The target is the flagellar secretion chaperone FliS from Desulfitibacter.

Target sequence: MNAKLNAYKKNQVNTVSKEKLVLMLYDGAIKYLNKSLEVIDNNNPSEAHNHLISSQDIIIGLMSGINFEVGKLGEDLFNLYEYMHHRLVEANTTKDKDIVEEVLNMVKELREAWVQIIGTQKLQPKPYQDREAPATVAINQ

Starting minibinder sequence: MSLKDEIKAVAVAIYNAIKSGDEEDLGNDPEELREFLRRYGADDYEEFDDEDIEEAKAEAILMLAMYKSFIPGEED

In silico complex, binder last:
């Protein structure tokens, strides 16, 4: 079979680690929640609905990855995400910005915790290019 | 370093101490957690009140739950 095709498929898997995928899910949820906040103010409930649904779908994806074999830890994490999902459903029903902001803050806290987790897994921060934040000394050790 | 940053640093230390074991080793109240931290040499919490200790514990348990759910091969 074609060795280049097999190498391409293997490289695709190696490009997106599980650690990075979870981080991307949190970043996606934050993006959609911020977008929903912008358009609720502009009286566009259909667009707010779409962004809130996208955020809910991300939360459901995270819930599907929970390991219930670890017992109460898994149950507690599931309950946290289930609360967030329930709050987003209510926010979408009522177009209540305060509820959206509550869940946004929770997602930001989870993202910060996840960054700490992957940092302690001996993952090297990617070398930054010369374009963005100066991370030479301030990167998490 | 702010108190919030110190609480997070202690939470990371607790998480690293327990990620190979069970969270039950932490105890059920602040003094049991302080005893746990003494046994494992994580000692940078001397100025924490009980609420700070509970916050560090809650954060560490959250980190452990996330680790065990999303990095199952790394648990070993």
């Amino acid at each position: 079979m074609n060795a280049k095709l097999n190498a391409y498929k293997k490289n695709q898997v190696n490009t997106v680690s599980k650690e990075k995928l979870v981080l991307m899910l949190y970043d996606g949820a934050i993006k959609y929640l911020n977008k929903s906040l912008e358009v609720i103010d502009n009286n566009n409930p259909s667009e707010a609905h779409n962004h809130l649904i996208s955020s809910q779908d991300i939360i459901i994806g995270l819930m599907s990855g929970i390991n219930f074999e670890v017992g109460k830890l898994g149950e507690d994490l599931f309950n946290l995400y289930e609360y967030m999902h329930h709050r987003l459903v209510e926010a979408n029903t009522t177009k209540d910005k305060d509820i959206v902001e509550e869940v946004l803050n929770m997602v930001k806290e989870l993202r910060e915790a996840w960054v700490q987790i992957i940092g302690t897994q001996k993952l090297q921060p990617k070398p930054y290019q010369d374009r963005e934040a100066p991370a030479t000394v301030a990167i998490n050790q | 370093m702010s108190l919030k940053d110190e609480i997070k640093a202690v939470a990371v230390a607790i998480y690293n101490a327990i990620k190979s074991g069970d969270e039950e080793d932490l105890g059920n109240d602040p003094e049991e957690l302080r005893e746990f931290l003494r046994r494992y040499g994580a000692d940078d919490y001397e100025e924490f009140d009980d609420e700070d200790i509970e916050e560090a514990k809650a954060e560490a348990i959250l980190m452990l739950a996330m680790y065990k759910s999303f990095i199952p091969g790394e648990e070993d």

Every structure and effect described here comes from computational prediction, and no binding was measured.

## Candidate 1

How is affinity expected to respond to the binder changes E23M and M63S? With a large decrease. M63, on the binder's third helix, rests against target Q116 and I117, while loop residue E23 only grazes target L73. The variant cannot be placed reliably. Serine may be too small and polar to cover I117, though the two changes are not separated.

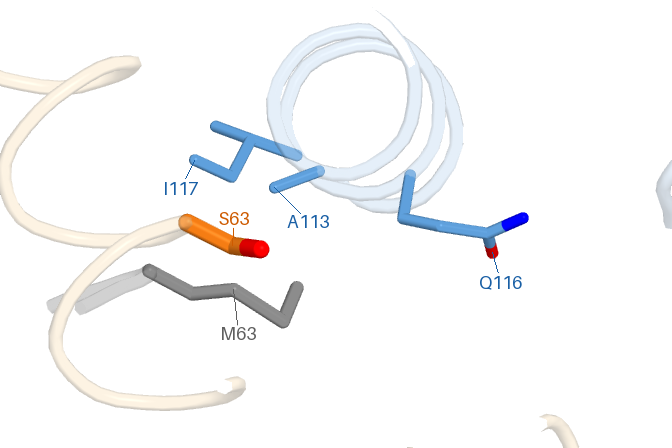
M63S overlaid on the earlier pose, with the old side chain gray, the new one orange and target A113, Q116 and I117 blue. Only one of the repeated predictions is pictured each time, with dashes for its possible hydrogen bonds; the discussion ignores those that don't recur across predictions.

## Candidate 2

Do E23W, K68V, F70W and I71Q compromise recognition of FliS? Yes, predicted recognition suffers badly. In the current lead, binder F70 nestles among target V22, L62, G65 and W114, I71 meets target E19 and W114, and K68 has a backbone hydrogen bond with target N67. No convincing complex remains. Tryptophan may overfill the pocket, but any of the changes could contribute.

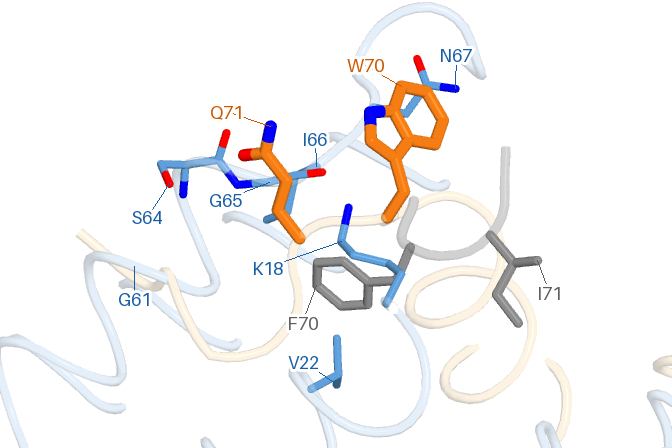
F70W and I71Q overlaid on the earlier pose, near target K18, V22 and G65.

## Candidate 3

Could K19E and M63L boost binding? No, they are predicted to reduce it sharply. Binder K19, on the first helix, hydrogen bonds to target Q121, and M63 covers target Q116 and I117. Glutamate reverses a charge, and leucine replaces a flexible chain with a branched one. Without a dependable pose, it is unclear which matters more.

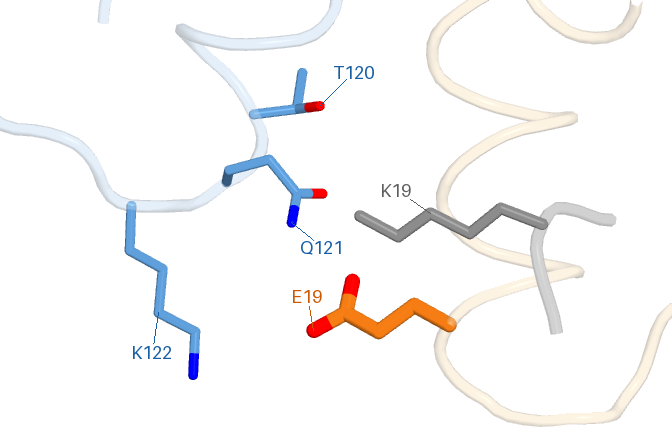
K19E overlaid on the earlier pose, beside target T120, Q121 and K122.

## Candidate 4

Is the variant with Y15F and Y67R a weaker or stronger partner? Much weaker, the model suggests. Both binder tyrosines, one on the first helix and one on the third, lean on target I117. The variant finds no clear placement, perhaps because charged arginine is a poor neighbor for that nonpolar side chain.

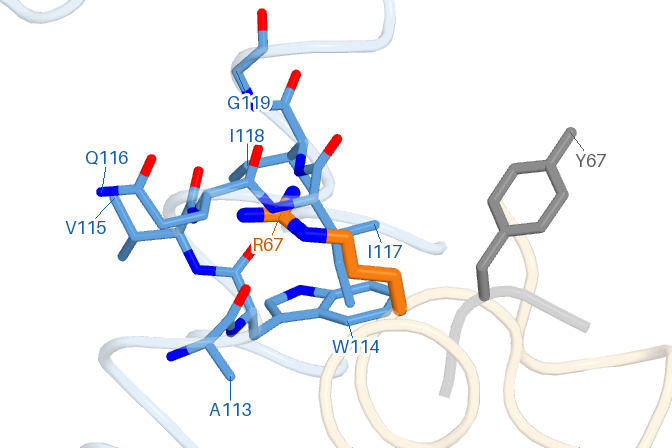
Y67R overlaid on the earlier pose, near target W114, I117 and I118.

## Candidate 5

What happens when the binder carries A65G and I71Q? Predicted binding deteriorates. Binder A65 touches target L73 and L77, and I71, just past the third helix, lies against target E19 and W114. The new pose is uncertain. Glycine could loosen the helix, and polar glutamine could suit the tryptophan less well.

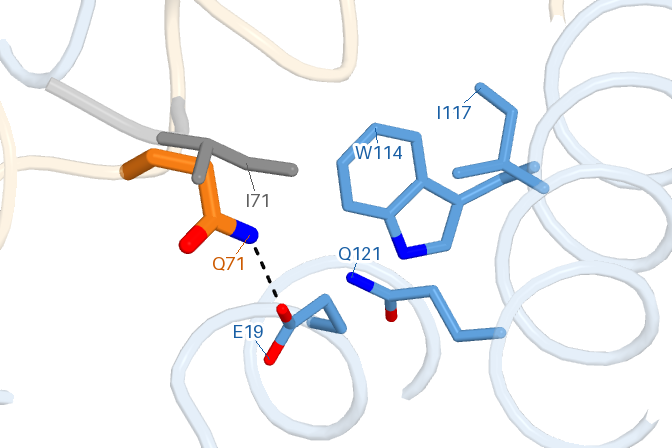
I71Q with target E19, W114, I117 and Q121.

## Candidate 6

What is the expected effect of E59F and I71L on affinity? An increase. On the third helix, E59 only skims target A113, whereas F59 settles against E112 and A113. Binder L71 keeps target E19 and W114 and adds K18.

The pose shifts, bringing binder L62 and M63 onto target A113, while Y15 and M66 lose target I117 and A65 loses target L77. Replacing an acid near target E112 may ease repulsion, though neither change is tested alone. Both enter the current lead.

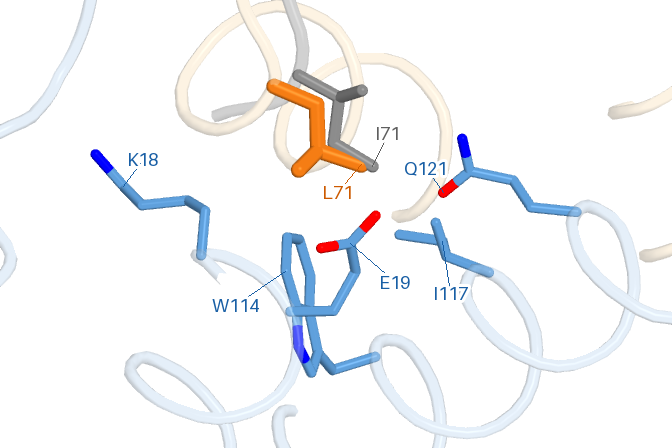
I71L with the old binder overlaid on the new pose, near target K18, E19 and W114.

## Candidate 7

Do N16L and E74D compromise recognition? No, predicted recognition improves. First-helix N16 brushes target T120 and Q124, and leucine brushes only T120. Binder loop position 74 has no lasting contact either way. The pose moves, parting binder Y15 from target T120 and F59 from target E112. The contacts do not explain the gain, but both changes are kept.

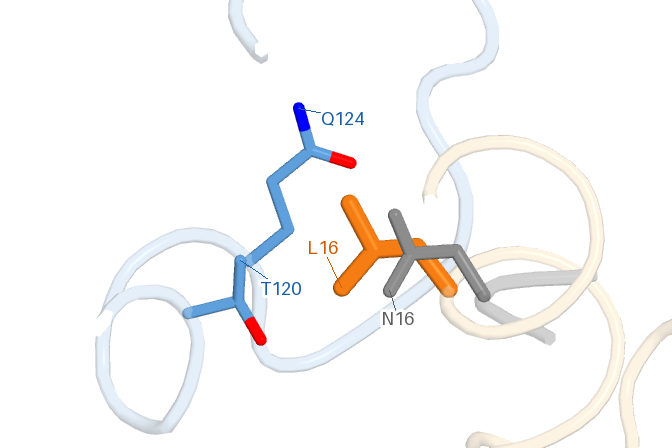
N16L beside target T120 and Q124.

## Candidate 8

Could Y40E, G41Y, D43A and Y67M tighten the binder's hold? No, modelled binding falls steeply. In the current lead, second-helix Y40 lies on target P127, G41 grazes target R131, Y67 covers target I117, and D43 has no stable partner. No reliable pose emerges, possibly because two aromatic rings are removed from nonpolar contacts.

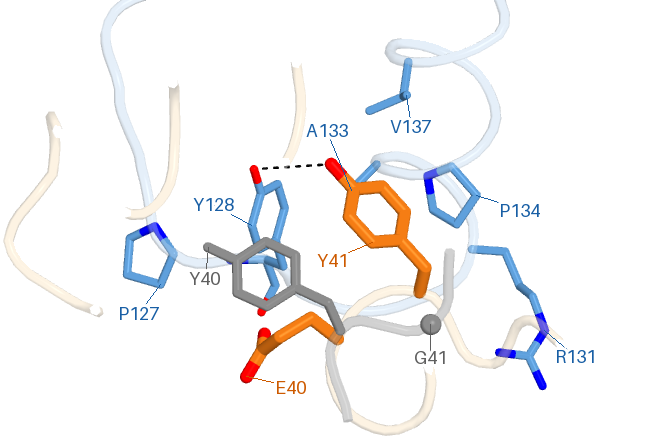
G41Y and Y40E near target P127, Y128 and R131.

## Candidate 9

Do K19R and F70Y make a weaker or stronger partner? Stronger, by prediction. Binder K19 by now only skirts target T120 and Q121, while arginine hydrogen bonds to the backbone of T120 and L123.

Binder Y70 keeps phenylalanine's contacts with target G65, I66, L77 and W114, adds K18, V22 and L62, and hydrogen bonds to target Y81 and the L62 backbone. Its hydroxyl seems to satisfy polar groups within a mostly nonpolar pocket. Either change could drive the gain, and both are carried forward.

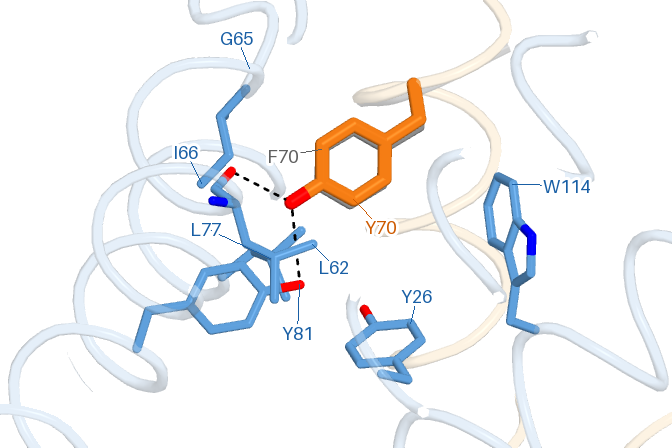
F70Y among target L62, G65, Y81 and W114.

## Candidate 10

What becomes of binding with L16N, R19K, F59E and L71I? It is predicted to deteriorate greatly. These changes restore starting residues. They remove L16 from target L123 and P125, R19 from its backbone partners, F59 from target E109, E112 and A113, and L71 from target K18, E19 and W114. No trustworthy pose results, suggesting that binder Y70 needs support from at least some of these positions.

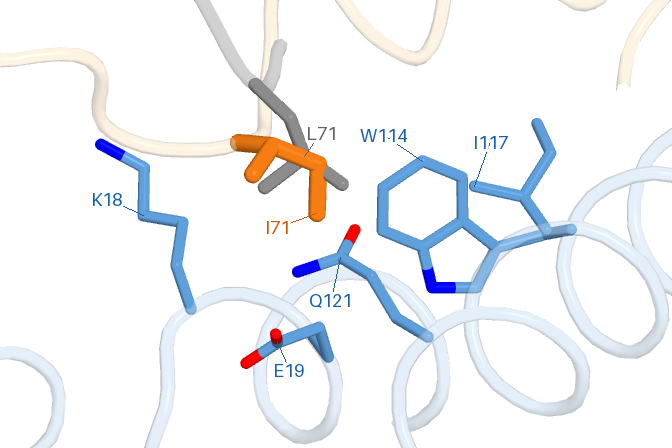
L71I near target K18, E19 and W114.

## Candidate 11

How is affinity expected to move with A65L and S69A? Far downward. Binder A65 touches target L73, and leucine also reaches D76 and L77, while neighboring binder L64 loses L73. Binder A69 retains the backbone hydrogen bond to target N67 but not serine's contact with I66. Leucine may wedge the third helix out of position, so extra contact need not mean a better fit.

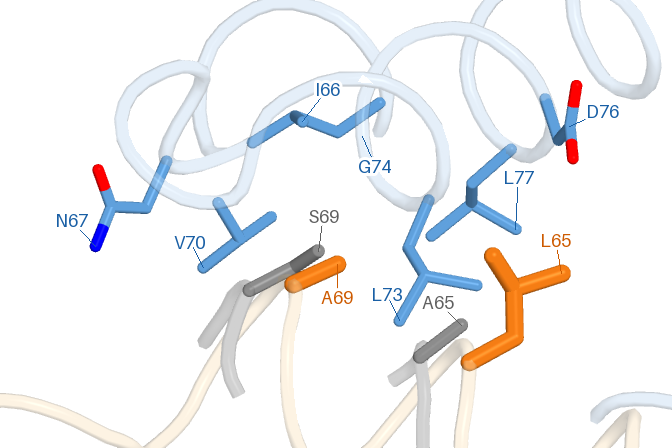
S69A and A65L with target I66, N67, L73, D76 and L77.

## Candidate 12

Is recognition compromised by E23D, D43P, Y70F and E75N? Yes, severely in the model, which finds no settled pose. Of the three binder loop residues, only E23 even brushes the target, at Y128. Phenylalanine lacks the hydroxyl that bonds to target Y81 and the L62 backbone. That loss is a plausible cause, although proline could also distort its loop.

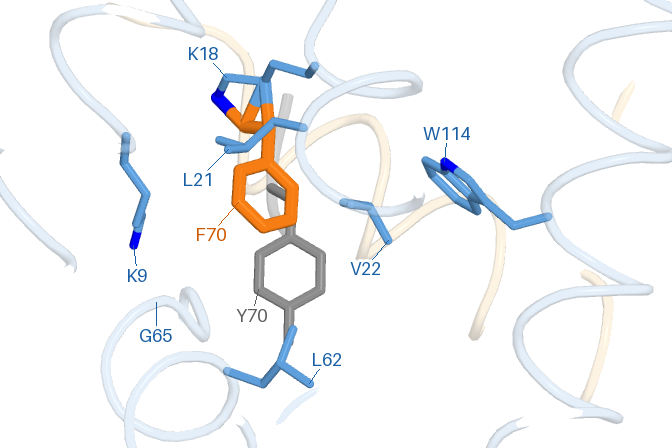
Y70F among target K18, V22, L62 and W114.

## Candidate 13

Could V12S and L26V boost binding? No, they reduce predicted binding. First-helix V12 rests on target Q116, and serine hydrogen bonds to it instead. Binder loop position 26 stays out of steady contact. Binder L16 gains target T120, but R19 loses its bond to target L123 and L71 leaves target K18. The new hydrogen bond may not repay the lost packing.

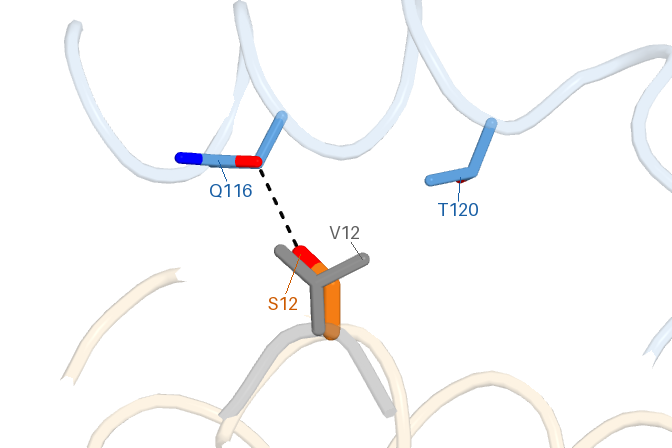
V12S beside target Q116 and T120.

## Candidate 14

Is a binder with G41S, D43G, E46Q and M66K a weaker or stronger partner? Far weaker, as computed. The three loop positions have no persistent target contacts, but third-helix M66 sits among target Y26, L77, L110, A113 and W114. The variant cannot be positioned with confidence. Burying lysine's charge in this hydrophobic hollow is the likeliest problem.

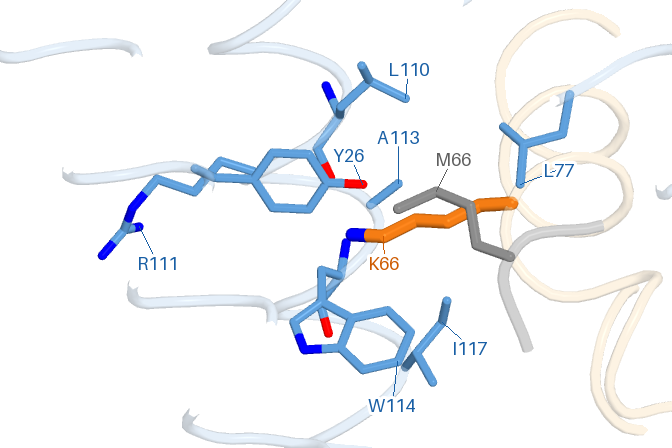
M66K overlaid on the earlier pose, among target Y26, L77, L110 and W114.

## Candidate 15

What happens when V12S is paired with A65L? Modelled binding deteriorates sharply. Binder S12 again bonds to target Q116, and L65 spreads across target L73, D76 and L77. Despite gains elsewhere, binder L64 loses target L73 and R19 loses its bonds to the target backbone. The drop exceeds that of candidate 13, which also has V12S, pointing toward bulk at position 65.

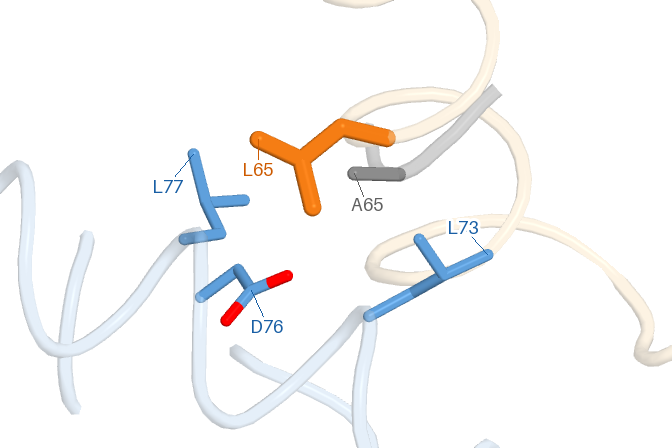
A65L against target L73, D76 and L77.

## Candidate 16

What affinity change is expected from R39T and Y40D? A large decrease. On the binder's second helix, R39 lies against target Y128, and Y40 lightly touches target P125 and K126. Neither replacement keeps a steady contact. The shorter side chains probably cannot reach this loop of FliS.

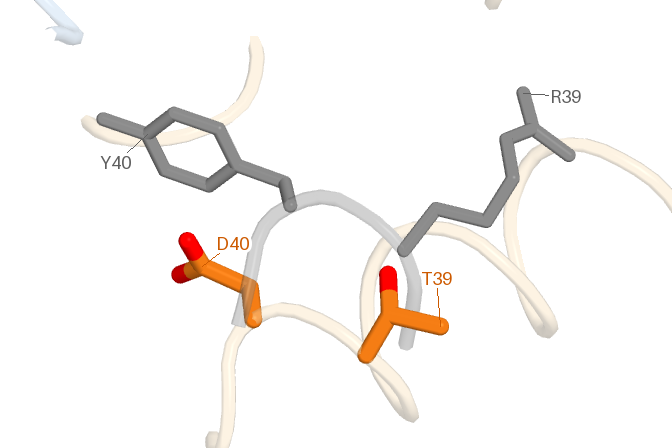
Y40D and R39T with the old binder overlaid on the new pose and no target residue near enough to draw.

## Candidate 17

Do E6K, D29T, M66L and S69A compromise recognition? No, computed recognition improves. Binder L66 keeps target L77, L110 and W114, trading Y26 and A113 for I117. Binder A69, like serine, touches target I66 and bonds backbone to backbone with N67, which requires no hydroxyl. Binder positions 6 and 29 make no lasting contact. Leucine may fit the hydrophobic hollow better, but its effect is not isolated. All four changes join the current lead.

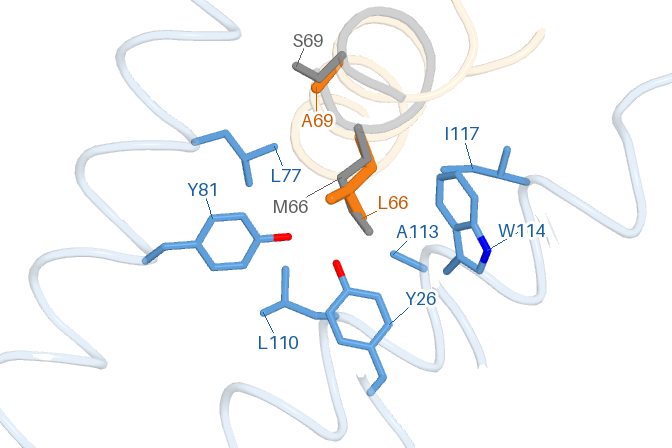
M66L and S69A with target L77, L110, W114 and I117.

## Candidate 18

Could A65L and K68M strengthen binding? No, a steep loss is predicted. Binder L65 adds target L77 to alanine's contact with L73, and M68 adds target L73 to lysine's contact with V70. Binder R19 swaps its backbone partners for target Q121, and Y40 loses target P125. Each candidate with A65L has fared badly, which suggests that the helix needs a small residue there.

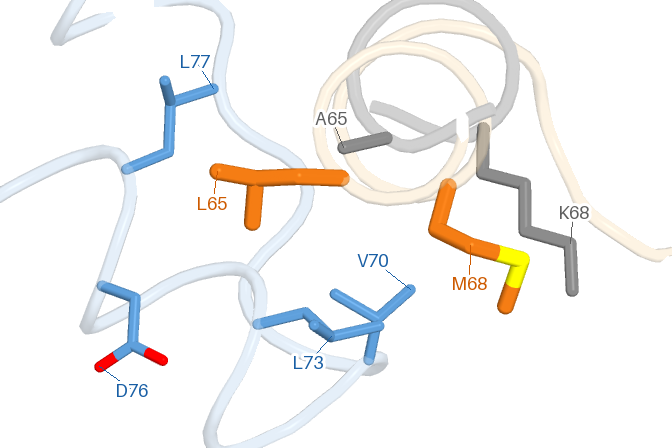
K68M and A65L beside target V70, L73, D76 and L77.

## Candidate 19

Do Y15F and L64Y yield a weaker or stronger partner? Weaker, the prediction says. Binder Y15 only grazes target I117 and T120, while phenylalanine rests on T120. Binder Y64 contacts target L73 as leucine does. Once more, R19 exchanges its backbone bonds for one to target Q121, and Y40 leaves target P125. These indirect losses may outweigh the added packing.

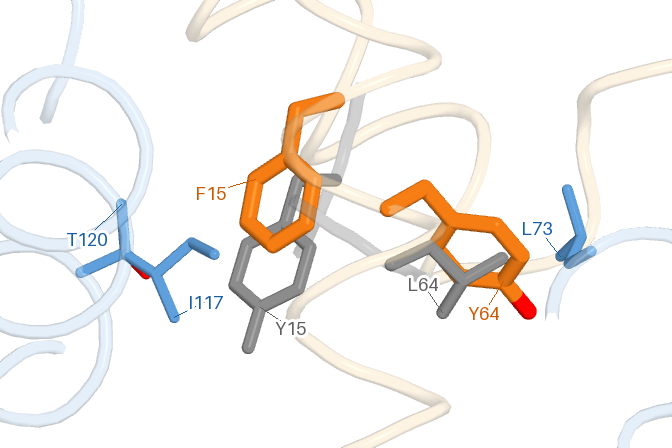
Y15F and L64Y with target L73, I117 and T120.

## What FliS wants from a binder

The best design is candidate 17, with a confidently modelled interface and far better predicted binding than the start. It carries E6K, N16L, K19R, D29T, E59F, M66L, S69A, F70Y, I71L and E74D.

Final sequence: MSLKDKIKAVAVAIYLAIRSGDEEDLGNTPEELREFLRRYGADDYEEFDDEDIEEAKAFAILMLALYKAYLPGDED

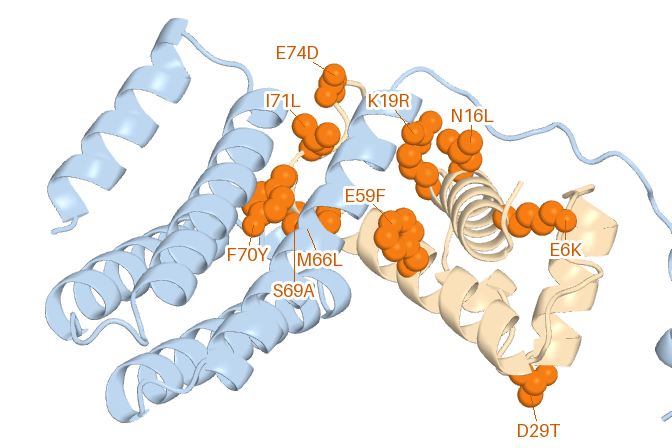
The final complex, with the target pale blue, the binder pale orange and side chains that differ from the start as orange spheres.

The predictions favor a largely hydrophobic face on the binder's third helix. Leucine at 66 occupies the hollow formed by target L77, L110 and W114, and tyrosine at 70 combines ring packing with hydrogen bonds to target Y81 and the L62 backbone. Around them, F59 covers target A113, M63 and Y67 cover target I117, and L71 meets target K18, E19 and W114. Small alanines suit binder positions 65 and 69.

Beyond that helix, the predictions favor valine at 12 against target Q116, arginine at 19 bonding to the backbone of target T120 and L123, and large side chains at 39 and 40 facing the target loop around P125. Binder K8 keeps a salt bridge to target E112, though it was never varied.

The predictions disfavor charge at binder positions 66 and 67, bulk at 65, acids at 40, and small polar residues at 12 and 63. Because every candidate combines changes, these preferences at single positions remain inferences.